The target is endoribonuclease YbeY from Alphaproteobacteria.

Target sequence: MSPVVDVVAESPLWSARAGLEEIARRAVDAALAEARRPYMEDAELAVILADNAKLKDLNRDWRDKDQPTNVLSFPAAEGEEIATAPLLGDLVLAFETVADEAAREGKSFDAHFAHLVVHGTLHLFGFDHMNDEDAEEMENLERAALARLGIDDPYLETEPR

Starting minibinder sequence: MSDPYSDEELIRMADRMVALPNFIELLEQVVRGDERAIERYGRILRKLGDAERFYRAMARSPRGRRYAGLFRRARRVVEEYEARRRQ

A model of the two together, with the target as the first chain:
Amino acid sequence: MSPVVDVVAESPLWSARAGLEEIARRAVDAALAEARRPYMEDAELAVILADNAKLKDLNRDWRDKDQPTNVLSFPAAEGEEIATAPLLGDLVLAFETVADEAAREGKSFDAHFAHLVVHGTLHLFGFDHMNDEDAEEMENLERAALARLGIDDPYLETEPR
Amino acid sequence: MSDPYSDEELIRMADRMVALPNFIELLEQVVRGDERAIERYGRILRKLGDAERFYRAMARSPRGRRYAGLFRRARRVVEEYEARRRQ
Repeated sequence: MSPVVDVVAESPLWSARAGLEEIARRAVDAALAEARRPYMEDAELAVILADNAKLKDLNRDWRDKDQPTNVLSFPAAEGEEIATAPLLGDLVLAFETVADEAAREGKSFDAHFAHLVVHGTLHLFGFDHMNDEDAEEMENLERAALARLGIDDPYLETEPR
Repeated sequence: MSDPYSDEELIRMADRMVALPNFIELLEQVVRGDERAIERYGRILRKLGDAERFYRAMARSPRGRRYAGLFRRARRVVEEYEARRRQ
């Protein structure tokens, strides 16, 4: 059983990419399997495919955290309320930043996208990387989730895709 | 979970939902008849268990009450859509 992932294309920049809804769904499922925290069966989660302008606006309005600008996480519930919430929250991604990061780091776009969805999903459940210990825990969960997807460690990938 | 939330839980949920980046737009899409939006909001309403109680909580929510009319219209659209599908 898994959450229902709704992929919302707010920016036409993403229109040349196929299969992102399935990638997002698999990434969310993998993140939740590794997080092992309770959530409502069929809880809703939105992945919003946006752009730098949208994230700049959202980041300005919500800016009190060291979250990367490539993905922002907006929880609909916190703490123990997550377990019974019908909506987990929203993830918002900026196409330009995702594409630039994937290219600069030699990662496939799809693998980097999946990683950011995993990352954002873990944030919805209260994982963070505010200190070295929390960062190591979160990174280990991310690596394990990506392994479930058959995605090699993105830092070792030598070609896009 | 079929058992309802407390009134306070419902009010907090409503308040957080209207603050999400895409939730108000979702409801506007429902009112415009977008079938994907209608199906998504319908799933959310069904998980709440008691839609009327949740609607009253929206009216009591600090950020939600200004959208009470939108919530009422979106709920009606979902109910009509689901009734037609049963026929």

All structures and binding outcomes here are computed predictions, not measurements.

## Mutant 1

We begin with A19L+R75M. Verdict: a binder predicted to be equivalent. Binder position 19 only grazes target W62, as alanine or leucine, and position 75 has no steady target contact either way. The starting design remains the running best.

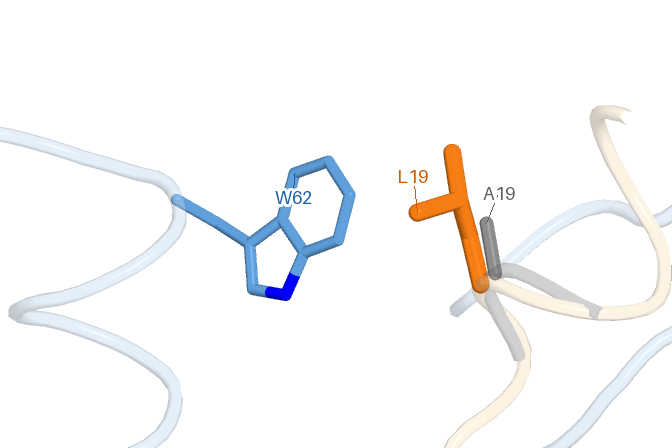
A19L beside target W62, with the old side chain gray, the new one orange and target residues blue. Only one of the repeated predictions is pictured each time, with dashes for its possible hydrogen bonds; a bond that most other predictions lack is treated as absent in the text.

## Mutant 2

Consider M13D+L20R+P21W. Verdict: a large predicted loss. In the running best, binder M13 rests on target P86, while the binder's L20–P21 loop covers target L58, F74, A76, D90 and V92. The mutant cannot be placed reliably. Charge and extra bulk probably suit these mostly nonpolar surfaces poorly.

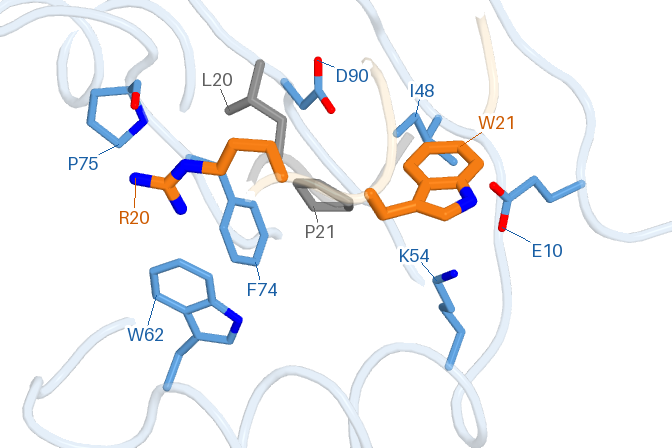
P21W and L20R laid onto the earlier pose, near target W62, F74 and D90.

## Mutant 3

R16M+A19G+L20V+R43S is a predicted loss for binding. Binder M16 lies along target residues 75–78 but gives up arginine's salt bridges to target E78 and E81, and S43 loses the bridge to target E44. In the binder, G19 makes only glancing contact and V20 keeps leucine's partners, while P21 trades target D90 and V92 for W62. Lost charge pairs and altered loop packing may both contribute.

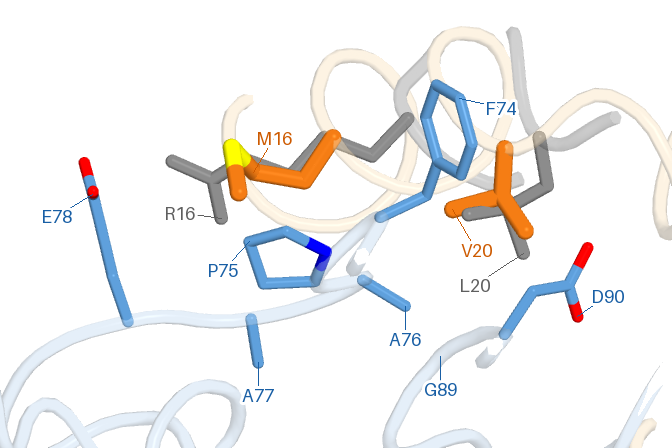
L20V and R16M beside target F74, A76, E78 and D90.

## Mutant 4

Next is L20F+N22I+Y41F+K47R. Verdict: a binder predicted to be greatly impaired. No dependable pose emerges. Binder Y41 has no steady contact to lose, but L20 normally meets target F74, N22 meets target I48, and K47 pairs with target E44. Keeping a side chain hydrophobic or positive may not suffice when its shape changes.

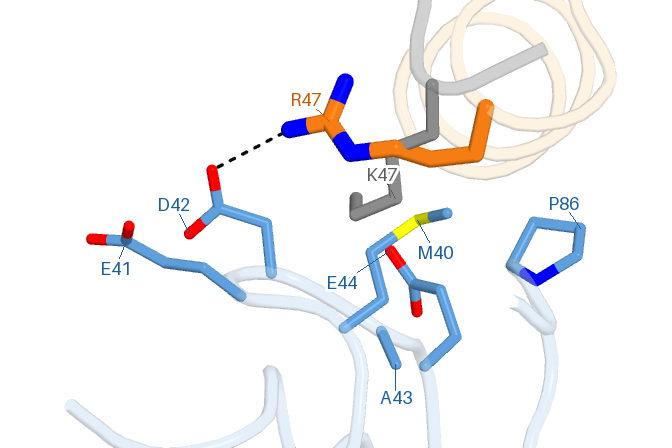
K47R with target M40, D42, E44 and P86.

## Mutant 5

Take R12H+R43K+I44L+L48N. Verdict: a large computed loss. In the running best, binder R12 and R43 pair with target E81 and E44, while binder I44 and L48 cover target L87 and P86. The mutant's placement is uncertain. Polar asparagine facing a proline ring is one plausible cause among the four.

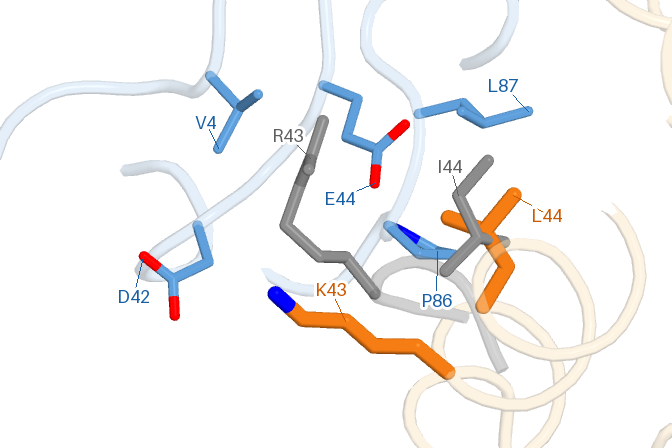
I44L and R43K near target E44, P86 and L87.

## Mutant 6

R16Y+N22K+R36P is a large loss for predicted binding. Binder Y16 hydrogen-bonds to target E78 in place of arginine's salt bridges, and K22 gains a bridge to target E10. Binder P36 loses the bridges to target D6 and E21 and the hydrogen bond to the target V7 backbone. Proline may also disturb the binder's third helix.

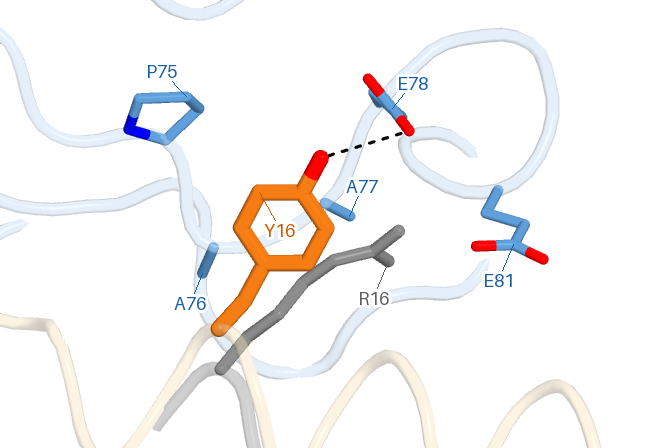
R16Y beside target A76, E78 and E81.

## Mutant 7

Now comes E8D+R16Q+A51G+Y55F. Verdict: an equivalent binder, as modelled. Binder Q16 keeps its packing against target A76 but loses the salt bridges to target E78 and E81, which suggests they are dispensable. The other substituted positions make no steady contact before or after.

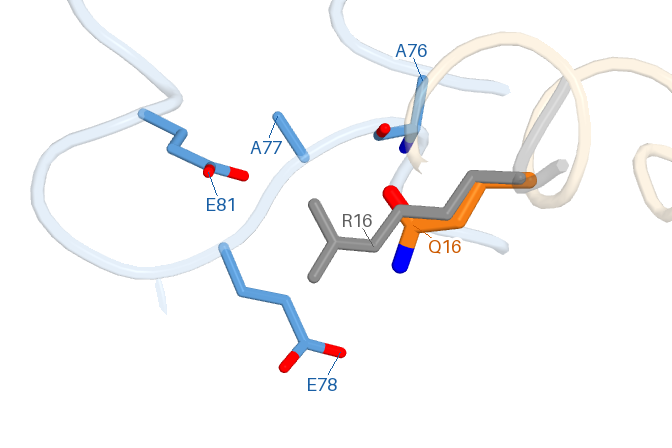
R16Q beside target A76, E78 and E81.

## Mutant 8

Consider M1V+Y5W+R36Y+K47R. Verdict: a large predicted loss. Binder position 1 stays free, and W5 touches target T84 without tyrosine's hydrogen bond. Binder Y36 offers only a hydrogen bond to target D6. Binder R47 keeps its packing but loses lysine's bonds to target E44 and the D42 backbone, so equal charge does not ensure equal contacts.

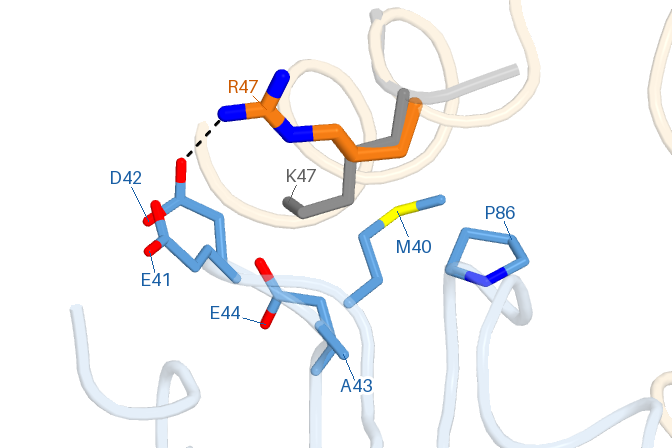
K47R among target M40, D42, E44 and P86.

## Mutant 9

M13E+L20K+R43Y+L48Q is expected to be a large loss for binding. The complex has no reliable geometry to inspect. Three hydrophobic binder residues that faced target P86 or F74 become charged or polar, and target E44 loses a positive partner. Burying polar groups without partners is costly, which may explain the result.

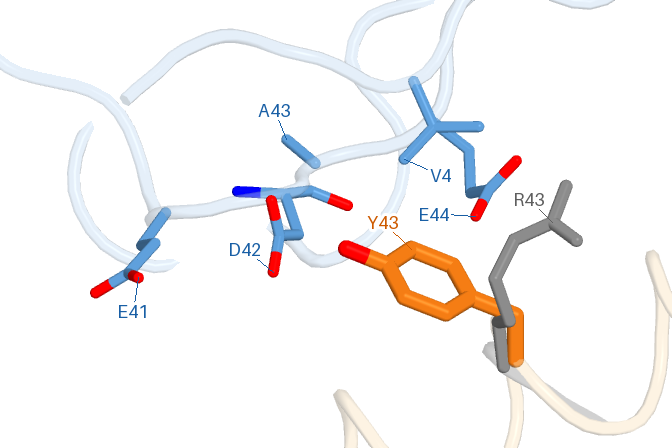
R43Y laid onto the earlier pose, near target V4, D42 and E44.

## Mutant 10

We turn to Y5K+R12Y+R36K. Verdict: a binder predicted to be comparable. Binder K5 still touches and hydrogen-bonds to target T84. Binder Y12 and R16 lack the former salt bridges to target E81, though R16 gains hydrogen bonds to the target backbone at P75 and A76. Unlike proline or tyrosine, binder K36 preserves the bridge to target D6, perhaps this position's main job.

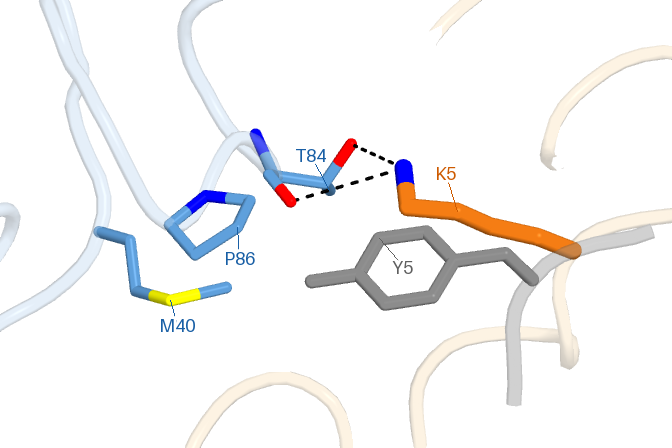
Y5K near target M40, T84 and P86.

## Mutant 11

Take L20A+R36Q+R40I+K47R. Verdict: a large modelled loss. Both binder arginines that paired with target D6 are gone, the side chain over target F74 shrinks, and K47R recurs. With no trustworthy pose, these possible causes remain inferences.

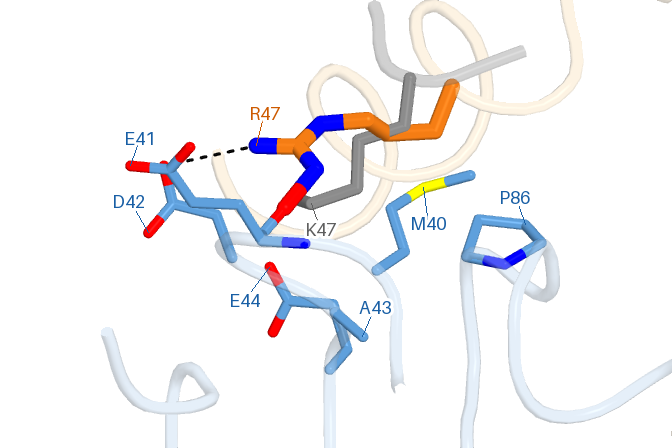
K47R near target M40, D42, E44 and P86.

## Mutant 12

R16D+L20A+R43G+K47M is a large predicted loss for binding. Again the binder's position is unresolved. Judging from the old contacts, binder D16 would face acidic target E78 and E81, target E44 would lose both positive partners, and alanine would cover less of target F74.

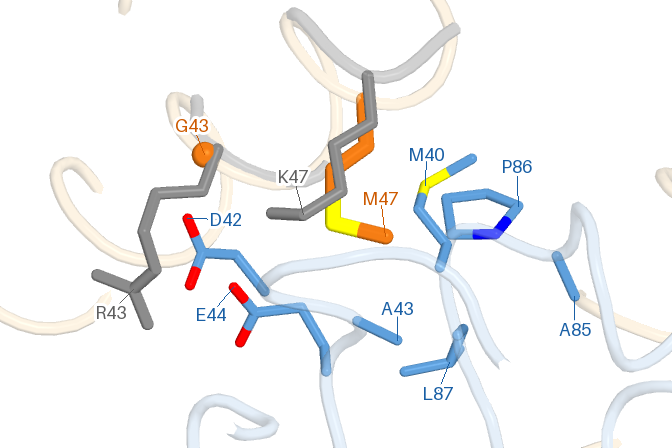
K47M and R43G laid onto the earlier pose, near target M40, D42, E44 and P86.

## Mutant 13

Next is Y5K+A19L. Verdict: an equivalent binder by prediction. Binder K5 keeps tyrosine's contacts with target T84 and adds a hydrogen bond to its side chain, while L19 now settles against target W62. Extra contacts do not always bring a benefit.

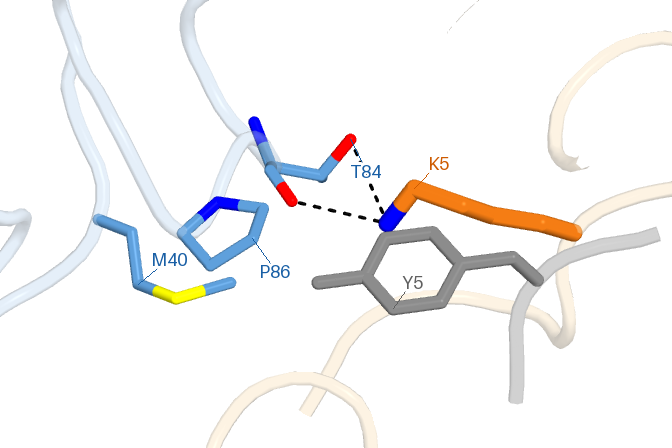
Y5K beside target M40, T84 and P86.

## Mutant 14

Consider M1L+L20A+R40H. Verdict: a large computed loss. No convincing pose is found. Binder M1 has no steady contact, so suspicion falls on reduced packing against target F74 and A76, or on mostly uncharged histidine replacing a salt-bridge partner of target D6.

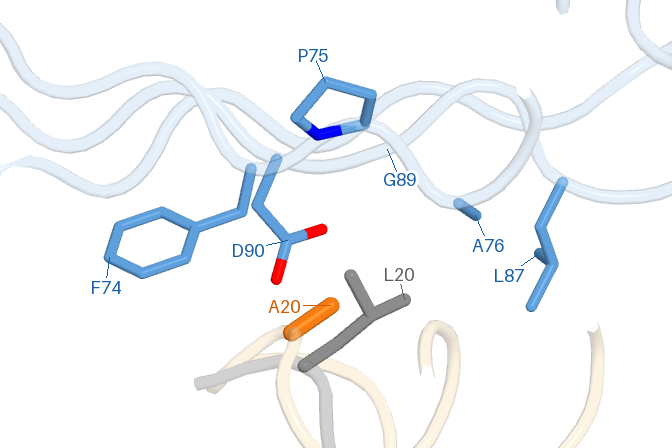
L20A near target F74, A76, L87 and D90.

## Mutant 15

R12N+R43E is a large loss for modelled binding. The two binder positions lose their salt bridges to target E81 and E44, and binder R36 also loses its bridges to target D6 and E21. Since mutant 10 tolerates losing R12, placing a negative charge near target E44 is the likelier cause.

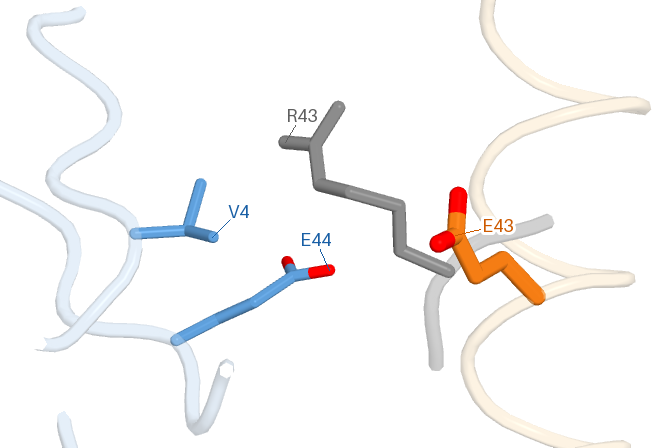
R43E with target V4 and E44.

## Mutant 16

Now comes M17Y+N22A+R40K. Verdict: a binder predicted to be improved. Binder Y17 keeps methionine's contact with target L87 and also reaches target A76. Binder A22 loses packing against target I48 but retains the backbone hydrogen bond to target D90, and K40 preserves the bridge to target D6. The ring's broader coverage may help, though no mutant isolates it. All three substitutions enter the running best.

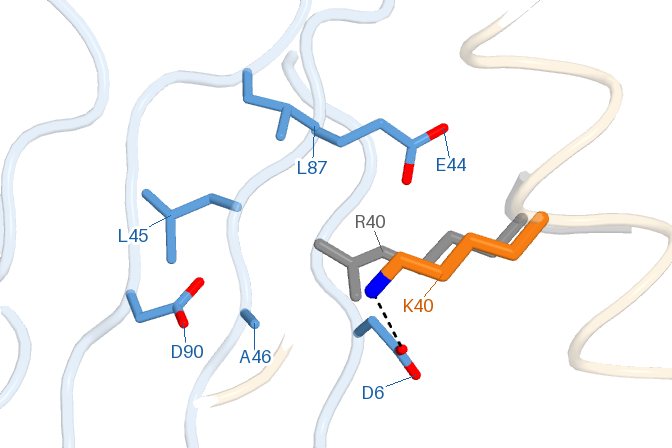
R40K near target D6, E44 and A46.

## Mutant 17

Take A19L+E25P. Verdict: a predicted gain. Binder position 19 rests on target W62 before and after, and position 25 has no steady contact. Elsewhere, binder R16 regains target A76, while binder Y5 and L20 lose packing on target P86 and D90, respectively. Both earlier mutants with A19L are neutral, so the gain may come from the new background or from E25P, which could stiffen the binder or remove a charge sometimes seen near target E10. Both substitutions carry forward.

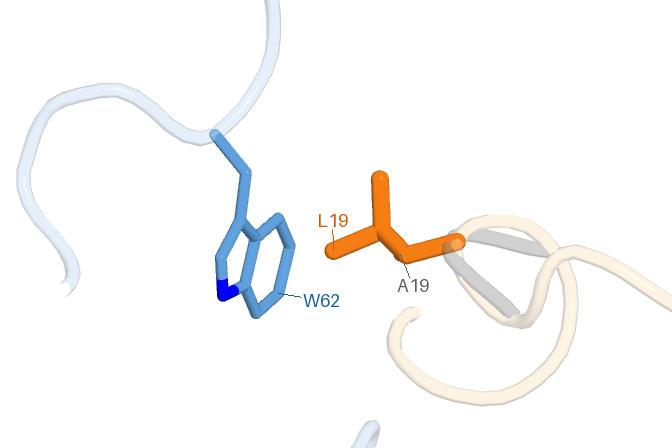
A19L beside target W62.

## Mutant 18

M1S+Y41L+R66E+R75M is a gain for predicted binding. None of these binder positions touches the target steadily, before or after. Binder Y5 regains target P86 and binder F23 loses target L87, but the contacts do not explain the improvement. All four substitutions are kept.

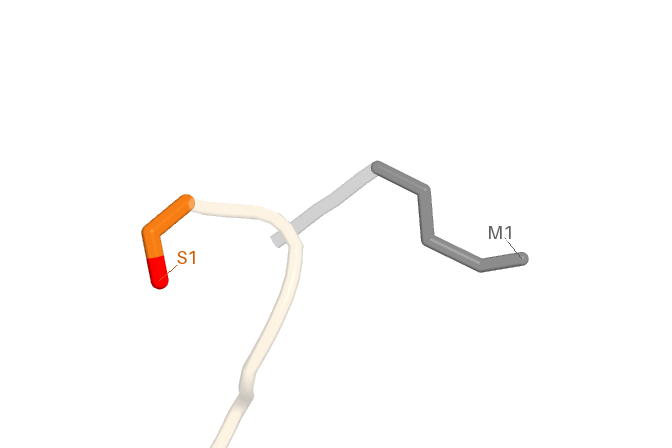
M1S with the old binder laid onto the new pose and no target residue close enough to draw.

## The final design

The overall best combines mutants 16, 17 and 18 and is predicted to bind far better than the start, with a confidently modelled interface.

Final sequence: SSDPYSDEELIRMADRYVLLPAFIPLLEQVVRGDERAIEKLGRILRKLGDAERFYRAMARSPRGREYAGLFRRAMRVVEEYEARRRQ

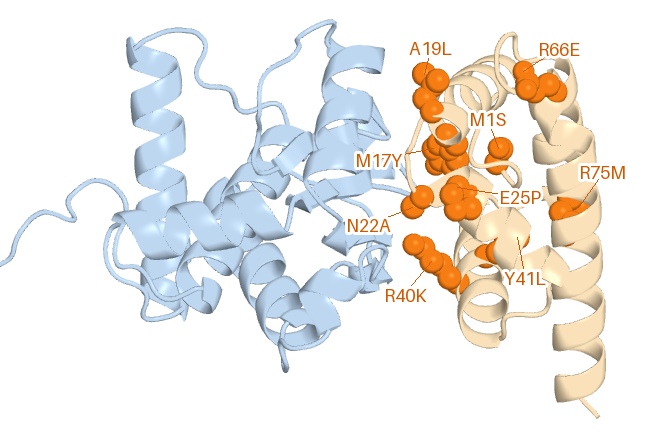
The final complex, with the target pale blue, the binder pale orange and side chains that differ from the start as orange spheres.

## What this target wants

The predictions favor hydrophobic packing supported by positive charges, although grouped substitutions leave each position's share uncertain. Binder L20 and P21 cover the patch around target F74, and every mutant replacing L20 fares worse. Nonpolar binder M13, I44 and L48 meet target P86 and L87. The best design adds aromatic Y17 across target A76 and L87, and L19 on target W62. Alanine suffices at binder position 22, which bonds to target D90 through its backbone.

For the acidic surface, the predictions favor binder R43 and K47 opposite target E44, and arginine or lysine at binder positions 36 and 40 opposite target D6. Binder positions 5, 12 and 16 are more forgiving. The changes to avoid, on these predictions, are resizing or charging binder L20, making positions 13 or 48 polar, replacing K47 even with arginine, and removing or reversing the positive charges that face target D6 and E44.